The starting design was a nanobody modelled against a response regulatory domain-containing protein from Arcobacteraceae. The structures and outcomes described here came from computational prediction, not measurement, and real binding may differ.

Target sequence: MLDKIKSELKKLDILIVEDGKDIINIMDRTFKMVVNNIALANDGVEALEHYKNKKPDLILTDLRMPHMDGVEFVKKLREEDLNTPIIVITAYEEDLEEEDRKLVNAIFSKPINFIALINKIDELI

Starting nanobody, numbered sequentially along its chain: DVQLVESGGGLVQPGGSLRLSCAASGDISSFNAMGWYRQAPGKQRELVATIYRLGLTYYADSVKGRFTISRDNAKNTVYLQMNSLRPEDTAVYYCNARKSDWGRPMIDYWGQGTLVTVSS

Structure prediction before any mutation:
Amino acid sequence: MLDKIKSELKKLDILIVEDGKDIINIMDRTFKMVVNNIALANDGVEALEHYKNKKPDLILTDLRMPHMDGVEFVKKLREEDLNTPIIVITAYEEDLEEEDRKLVNAIFSKPINFIALINKIDELI
Amino acid sequence: DVQLVESGGGLVQPGGSLRLSCAASGDISSFNAMGWYRQAPGKQRELVATIYRLGLTYYADSVKGRFTISRDNAKNTVYLQMNSLRPEDTAVYYCNARKSDWGRPMIDYWGQGTLVTVSS
């Protein structure tokens, strides 16, 4: 069971979208030990560029970011991709309207509980 | 290693224009985003304008319609055309470039800044 989870996580290419320097670095260091590959973006425009370059297996995104925020990013992504799992990680869950919650697969509050997050990722893959 | 050098700052009267330049020591087509930030005395650094690798641009509300960001990939230079300048635009202007890709850490590069003073 646990070894199977580690094997599946090691196959993942994940896109992490977060404008906070400290938080994105912590996420990068944490997931770098667990997954195959990572791309980092500070806003939705960079996130879409990375997505177009290589389709991720999973997206972790904040909501409040400069230029294209997480809500706009998720909406644009879902215009062409209904299947890629999206987990929102934010201190501002209220920024995601009830109708837009259907576009994402899970919502986590900051500060990040990485054990709970990894368990959710395993459920969604 | 990438170096960014700003130029074009100076003293200008209200309503005037300035063009800032940011020359990069490397190929700017490899950056995901380049842009301008500014910091007025006693204030936090704020984002002014961004140009993305594929040409999309974004502006802060306070400068929209007055400032234009552009780039010349052949000269490895990003520009900020500032029109209809106001005293509130007085600040040190910093060039920024951001590089990120699959399997690589995200890196921000910053210039040393160029001072813009808008005053009679």
């Amino acid at each position: 069971m646990l070894d199977k989870i580690k094997s599946e996580l090691k196959k993942l290419d994940i896109l992490i979208v977060e404008d906070g320097k400290d938080i994105i670095n912590i996420m990068d260091r944490t997931f770098k030990m667990v997954v195959n590959n990572i791309a980092l973006a500070n806003d939705g425009v960079e996130a879409l560029e990375h997505y177009k370059n290589k389709k991720p297996d999973l997206i972790l995104t904040d909501l409040r970011m400069p230029h294209m925020d997480g809500v706009e990013f998720v909406k644009k992504l879902r215009e062409e991709d209904l299947n890629t799992p999206i987990i929102v990680i934010t201190a501002y869950e209220e920024d995601l309207e009830e109708e837009d919650r259907k576009l994402v697969n899970a919502i986590f509050s900051k500060p990040i509980n990485f054990i709970a997050l990894i368990n959710k990722i395993d459920e969604l893959i | 290693d990438v170096q960014l050098v700003e130029s074009g700052g100076g003293l200008v009267q209200p309503g005037g224009s300035l063009r800032l330049s940011c020359a990069a020591s490397g190929d700017i087509s490899s950056f995901n985003a380049m842009g301008w930030y500014r910091q007025a005395p006693g204030k936090q650094r704020e984002l002014v304008a961004t140009i993305y690798r594929l040409g999309l641009t974004y502006y802060a509300d306070s400068v929209k319609g007055r400032f234009t960001i552009s780039r010349d990939n052949a000269k490895n230079t990003v520009y900020l055309q500032m029109n209809s300048l106001r005293p509130e635009d007085t600040a040190v202007y910093y060039c920024n470039a951001r590089k990120s890709d699959w399997g690589r850490p995200m890196i921000d590069y910053w210039g040393q800044g160029t001072l813009v003073t808008v005053s009679s």

The binder's CDR2, helped by framework residue L47, covered the target's D43, V45, E46 and H67, while its R53 formed a salt bridge with target E49. In CDR3, R98 paired with the target's acidic D43 and E46. The rest of that loop followed the target strand from N37 to A41, with binder W102 lying against a broad patch that included I14, I38, A39 and P56.

## Round 1: Y52→F and Y58→W

Binder Y52 hydrogen-bonded to target D43 and lay against V45, E46 and H67, while binder Y58 touched V45 and H67. The predicted result of Y52→F with Y58→W was weaker binding, so neither was kept. F52 retained the packing but had no hydroxyl to offer D43, and W58 lost contact with V45. Either loss could have been responsible.

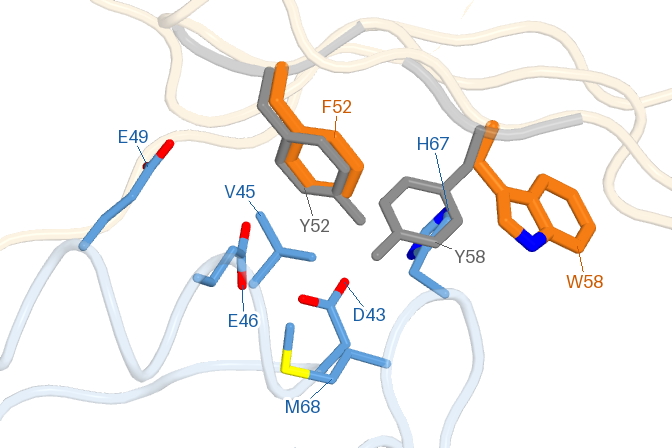
Y52→F and Y58→W near target D43, V45 and H67, with old side chains gray, new ones orange and target residues blue. Here and below, any dashes link polar atoms that lie close in one sampled model; only those that persist from model to model count as bonds in the text.

## Round 2: N32→F and Y52→N

Binder N32, in CDR1, only grazed target E46, E49 and H50, whereas Y52 sat centrally. What N32→F and Y52→N did to predicted binding was weaken it greatly, and both were dropped. The variant could not be placed reliably. Asparagine may have been too short to replace the ring, though added bulk at position 32 could also have interfered.

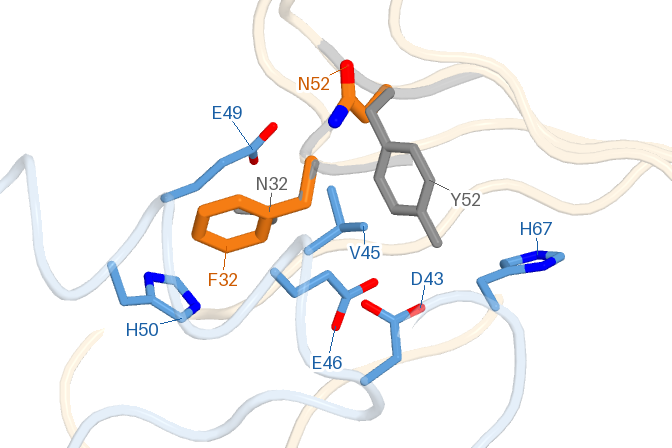
Y52→N and N32→F laid onto the earlier pose, near target D43, E46, E49 and H50.

## Round 3: T50→F and Y52→R

Binder T50 touched and hydrogen-bonded to target H67, beside Y52. The binder bearing T50→F and Y52→R fell far short of the working design in the prediction and was discarded. No dependable pose emerged. Arginine might seem suited to this acidic surface, but it lacks tyrosine's ring, and phenylalanine may have crowded H67.

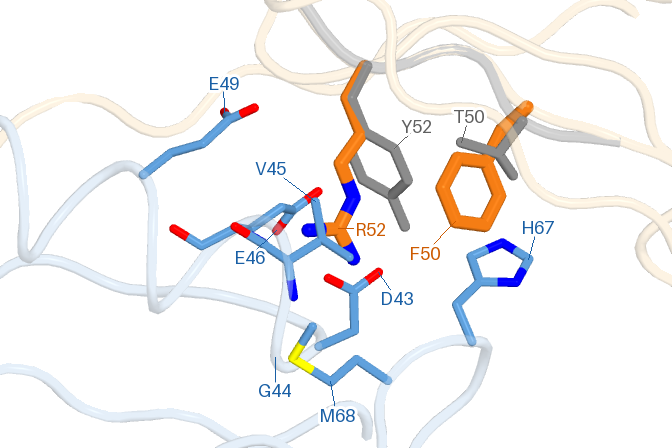
Y52→R and T50→F laid onto the earlier pose, near target D43, E46 and H67.

## Round 4: A33→S and M106→I

Binder A33 brushed target E46, and M106 rested on target L40, A41 and N42. On this prediction, A33→S with M106→I made binding stronger, and both entered the working design.

S33 remained marginal, and I106 kept L40 and A41 but not N42. The hydrogen bond to target H67 passed from binder T50 to Y52, whose packing against E46 and H67 loosened. The less flexible isoleucine may have suited the nonpolar L40 and A41, although its effect was not isolated.

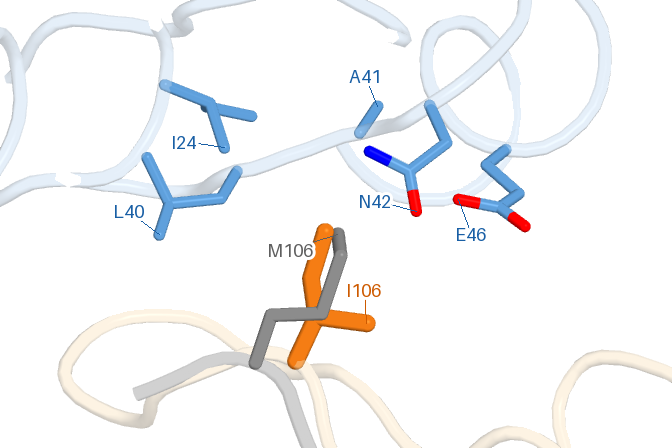
M106→I beside target L40, A41 and N42.

## Round 5: T50→I and R104→S

Binder T50 now touched target H67 without a hydrogen bond, and R104 had no stable partner. With T50→I and R104→S in place, the working design was expected to be outperformed, so both were adopted.

I50 still met H67, and S104 skimmed target L40. Binder L54 gained a backbone hydrogen bond to target E49, while binder D101 and W102 lost theirs to target N53 and H50, respectively. Replacing an unused hydroxyl with hydrocarbon plausibly improved the fit against the H67 ring, but the credit belonged to the pair.

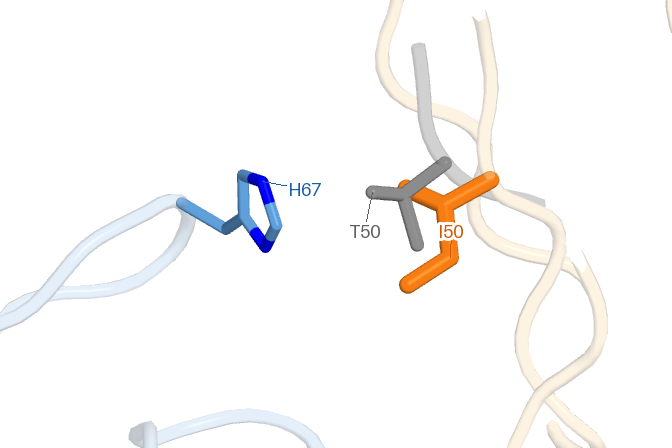
T50→I beside target H67.

## Round 6: L56→H and S104→K

Binder L56 leaned on target V45, and S104 lay at the fringe of L40. The takeaway for L56→H with S104→K was that predicted binding held steady, and the working design stayed as it was. Both new residues kept their predecessors' contacts, although binder Y58 slipped off V45. These positions appeared to tolerate quite different side chains.

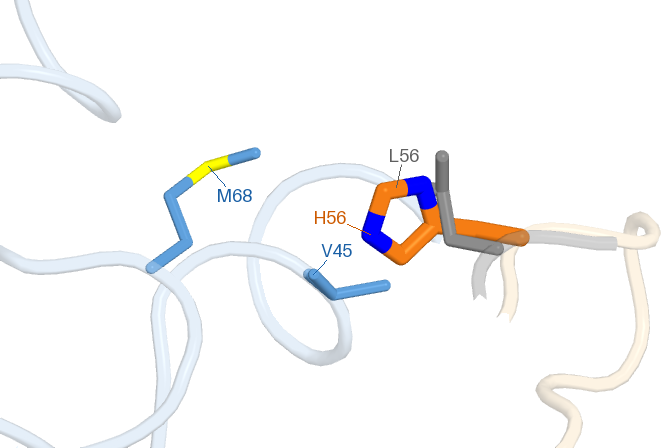
L56→H near target V45 and M68.

## Round 7: L56→T and D101→L

Binder L56 again started against target V45, while D101 made only glancing contact with target I38 and H50. What L56→T and D101→L did to modelled binding was strengthen it, and both were carried forward. T56 and L101 touched the same residues as before, so the contacts did not explain the gain. Removing a negative charge near an acidic target was one possible contribution.

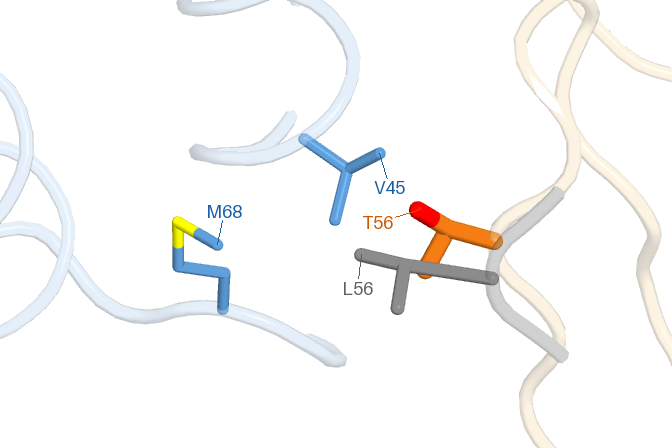
L56→T near target V45 and M68.

## Round 8: S33→G and I106→L

Binder S33 lightly touched target E46, and I106 covered L40 and A41. The binder bearing S33→G and I106→L was predicted to underperform the working design and was set aside. G33 made no lasting contact, and L106 exchanged A41 for N42. Leucine's different branching may have fitted the strand less well, or glycine may have loosened CDR1.

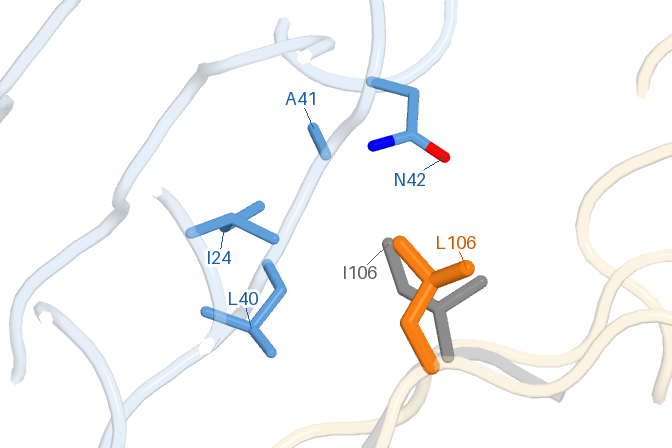
I106→L beside target L40, A41 and N42.

## Round 9: Y52→W and Y58→Q

Binder Y52 by now hydrogen-bonded to both D43 and H67 of the target and again lay against E46, while Y58 spanned V45 and H67. On this prediction, Y52→W with Y58→Q made binding much weaker, and neither was retained. The complex had no trustworthy pose. Tryptophan probably could not reproduce the hydroxyl's bonds, and glutamine removed a neighbouring aromatic surface.

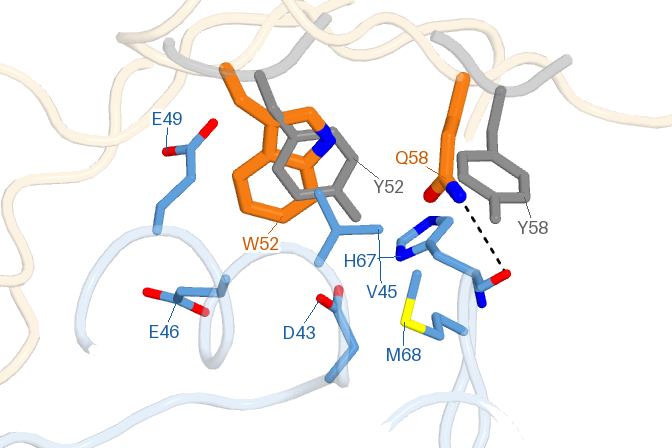
Y52→W and Y58→Q near target D43, V45 and H67.

## Round 10: T56→L and S100→T

Binder T56 touched target V45, while S100 hydrogen-bonded to target H50 and the backbone of L40. Had T56→L and S100→T gone ahead, the former working design would have been much the better predicted binder, so they did not.

L56 added packing and a backbone hydrogen bond at target E49. T100 touched L40 and bonded to N42, but lost serine's hydrogen bonds, and binder G103 lost its bond to target N37. Since leucine had served at position 56 before, threonine's extra methyl disturbing CDR3 seemed the likelier cause.

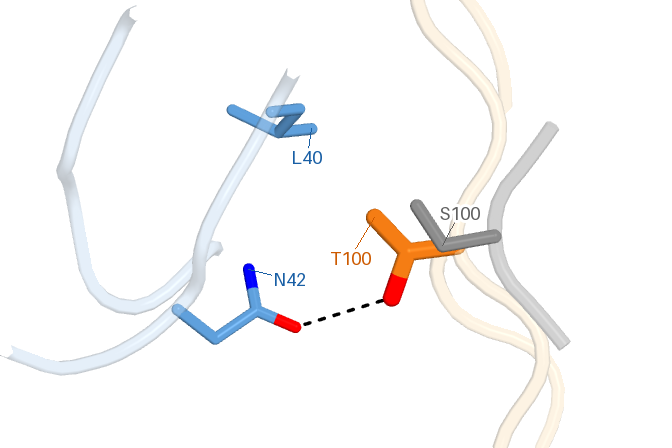
S100→T near target L40 and N42, with the old binder laid onto the new pose.

## Round 11: Y52→V and Y58→L

Binder Y52 and Y58 together enclosed target V45 and H67, with Y52 also bonding to D43. The takeaway for Y52→V with Y58→L was that predicted binding deteriorated sharply, and the tyrosines stayed. The variant's position on the target was uncertain. Smaller aliphatic side chains presumably supplied neither the reach nor the hydrogen bonding required.

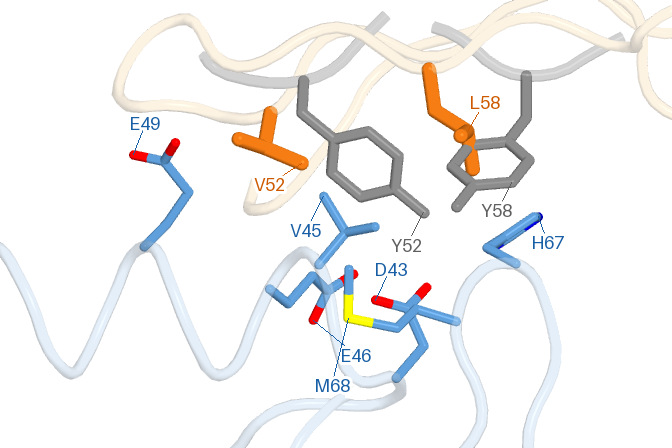
Y52→V and Y58→L near target D43, V45 and H67.

## Round 12: Y52→T and G103→Y

Binder Y52 linked target D43 and H67, while the backbone of binder G103 hydrogen-bonded to target N37 and I38. What Y52→T and G103→Y did to computed binding was weaken it severely, and both were rejected. No reliable arrangement was found. Threonine's hydroxyl probably fell short of its partners, and a ring at position 103 may have obstructed the backbone pairing.

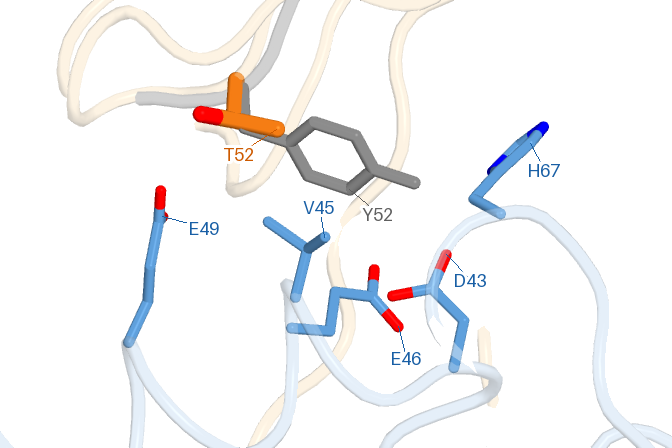
Y52→T laid onto the earlier pose, near target D43, V45 and H67.

## Round 13: Y52→S and I106→M

Binder Y52 held the target's D43 and H67, and I106 lay over L40 and A41. The binder bearing Y52→S and I106→M did far worse than the working design in the prediction and was not kept. It too lacked a credible pose. Methionine had been compatible with the starting complex, which pointed to the loss of tyrosine as the main cause.

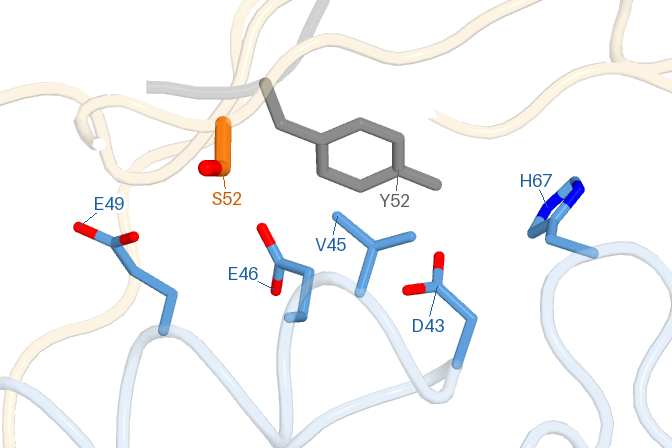
Y52→S near target D43, V45 and H67.

## Round 14: I50→T and I106→L

Binder I50 rested against target H67, and I106 against L40 and A41. On this prediction, I50→T with I106→L made binding much weaker, so both isoleucines remained.

T50 still touched H67, but L106 kept only L40, and binder S100 lost its bond to target H50. New contacts, binder R98 against target N42 and a salt bridge from binder D108 to target K21, evidently did not compensate. As in round 8, leucine's presence coincided with losing A41.

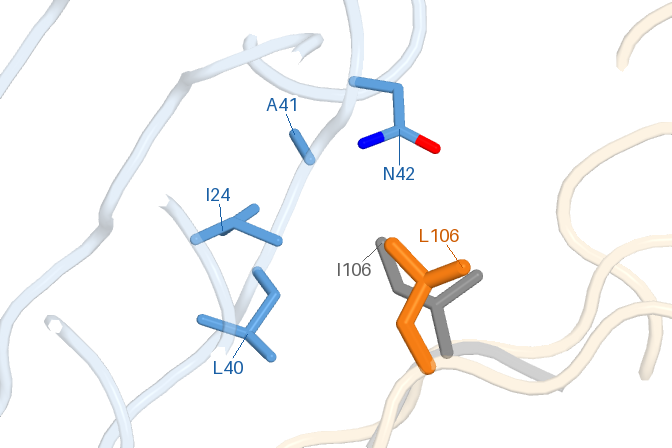
I106→L near target L40, A41 and N42.

## Round 15: G103→Y and I106→V

Binder G103 bonded through its backbone to target N37 and I38, while I106 met L40 and A41 further along the strand. Had G103→Y and I106→V been adopted, binding was expected to fall below that of the working design, so both were left out. Y103 merely grazed target I24, and V106 made a backbone hydrogen bond to target G20. Both had lost their strand contacts, suggesting that CDR3 had shifted.

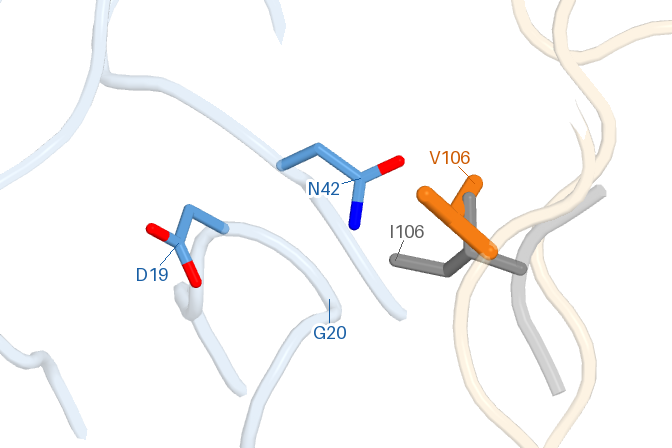
I106→V near target D19, G20 and N42, with the old binder laid onto the new pose.

## What the predictions favored

The best design was that of round 7, carrying A33→S, T50→I, L56→T, D101→L, R104→S and M106→I. It had a confidently modelled interface and was predicted to bind far better than the start.

Final sequence: DVQLVESGGGLVQPGGSLRLSCAASGDISSFNSMGWYRQAPGKQRELVAIIYRLGTTYYADSVKGRFTISRDNAKNTVYLQMNSLRPEDTAVYYCNARKSLWGSPIIDYWGQGTLVTVSS

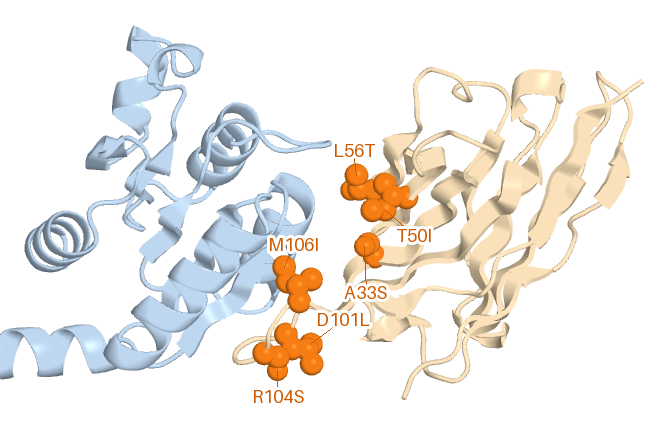
The final complex, with the target pale blue, the binder pale orange and side chains differing from the start as orange spheres.

At the target's D43, V45, E46 and H67, the predictions favored tyrosine at binder position 52, combining a ring with a well-placed hydroxyl, flanked by Y58 and a nonpolar I50. Along the target strand they favored a small hydrogen-bonding serine at 100, glycine at 103 for backbone pairing, and isoleucine at 106 over L40 and A41. Binder R98, paired with target E46, and W102, on its broad patch, also carried the interface, though neither was varied. Binder positions 56 and 104 appeared more permissive.

Because mutations came in pairs, these preferences remained inferences. The predictions argued against replacing either CDR2 tyrosine, enlarging S100 or G103, or exchanging I106 even for a close relative.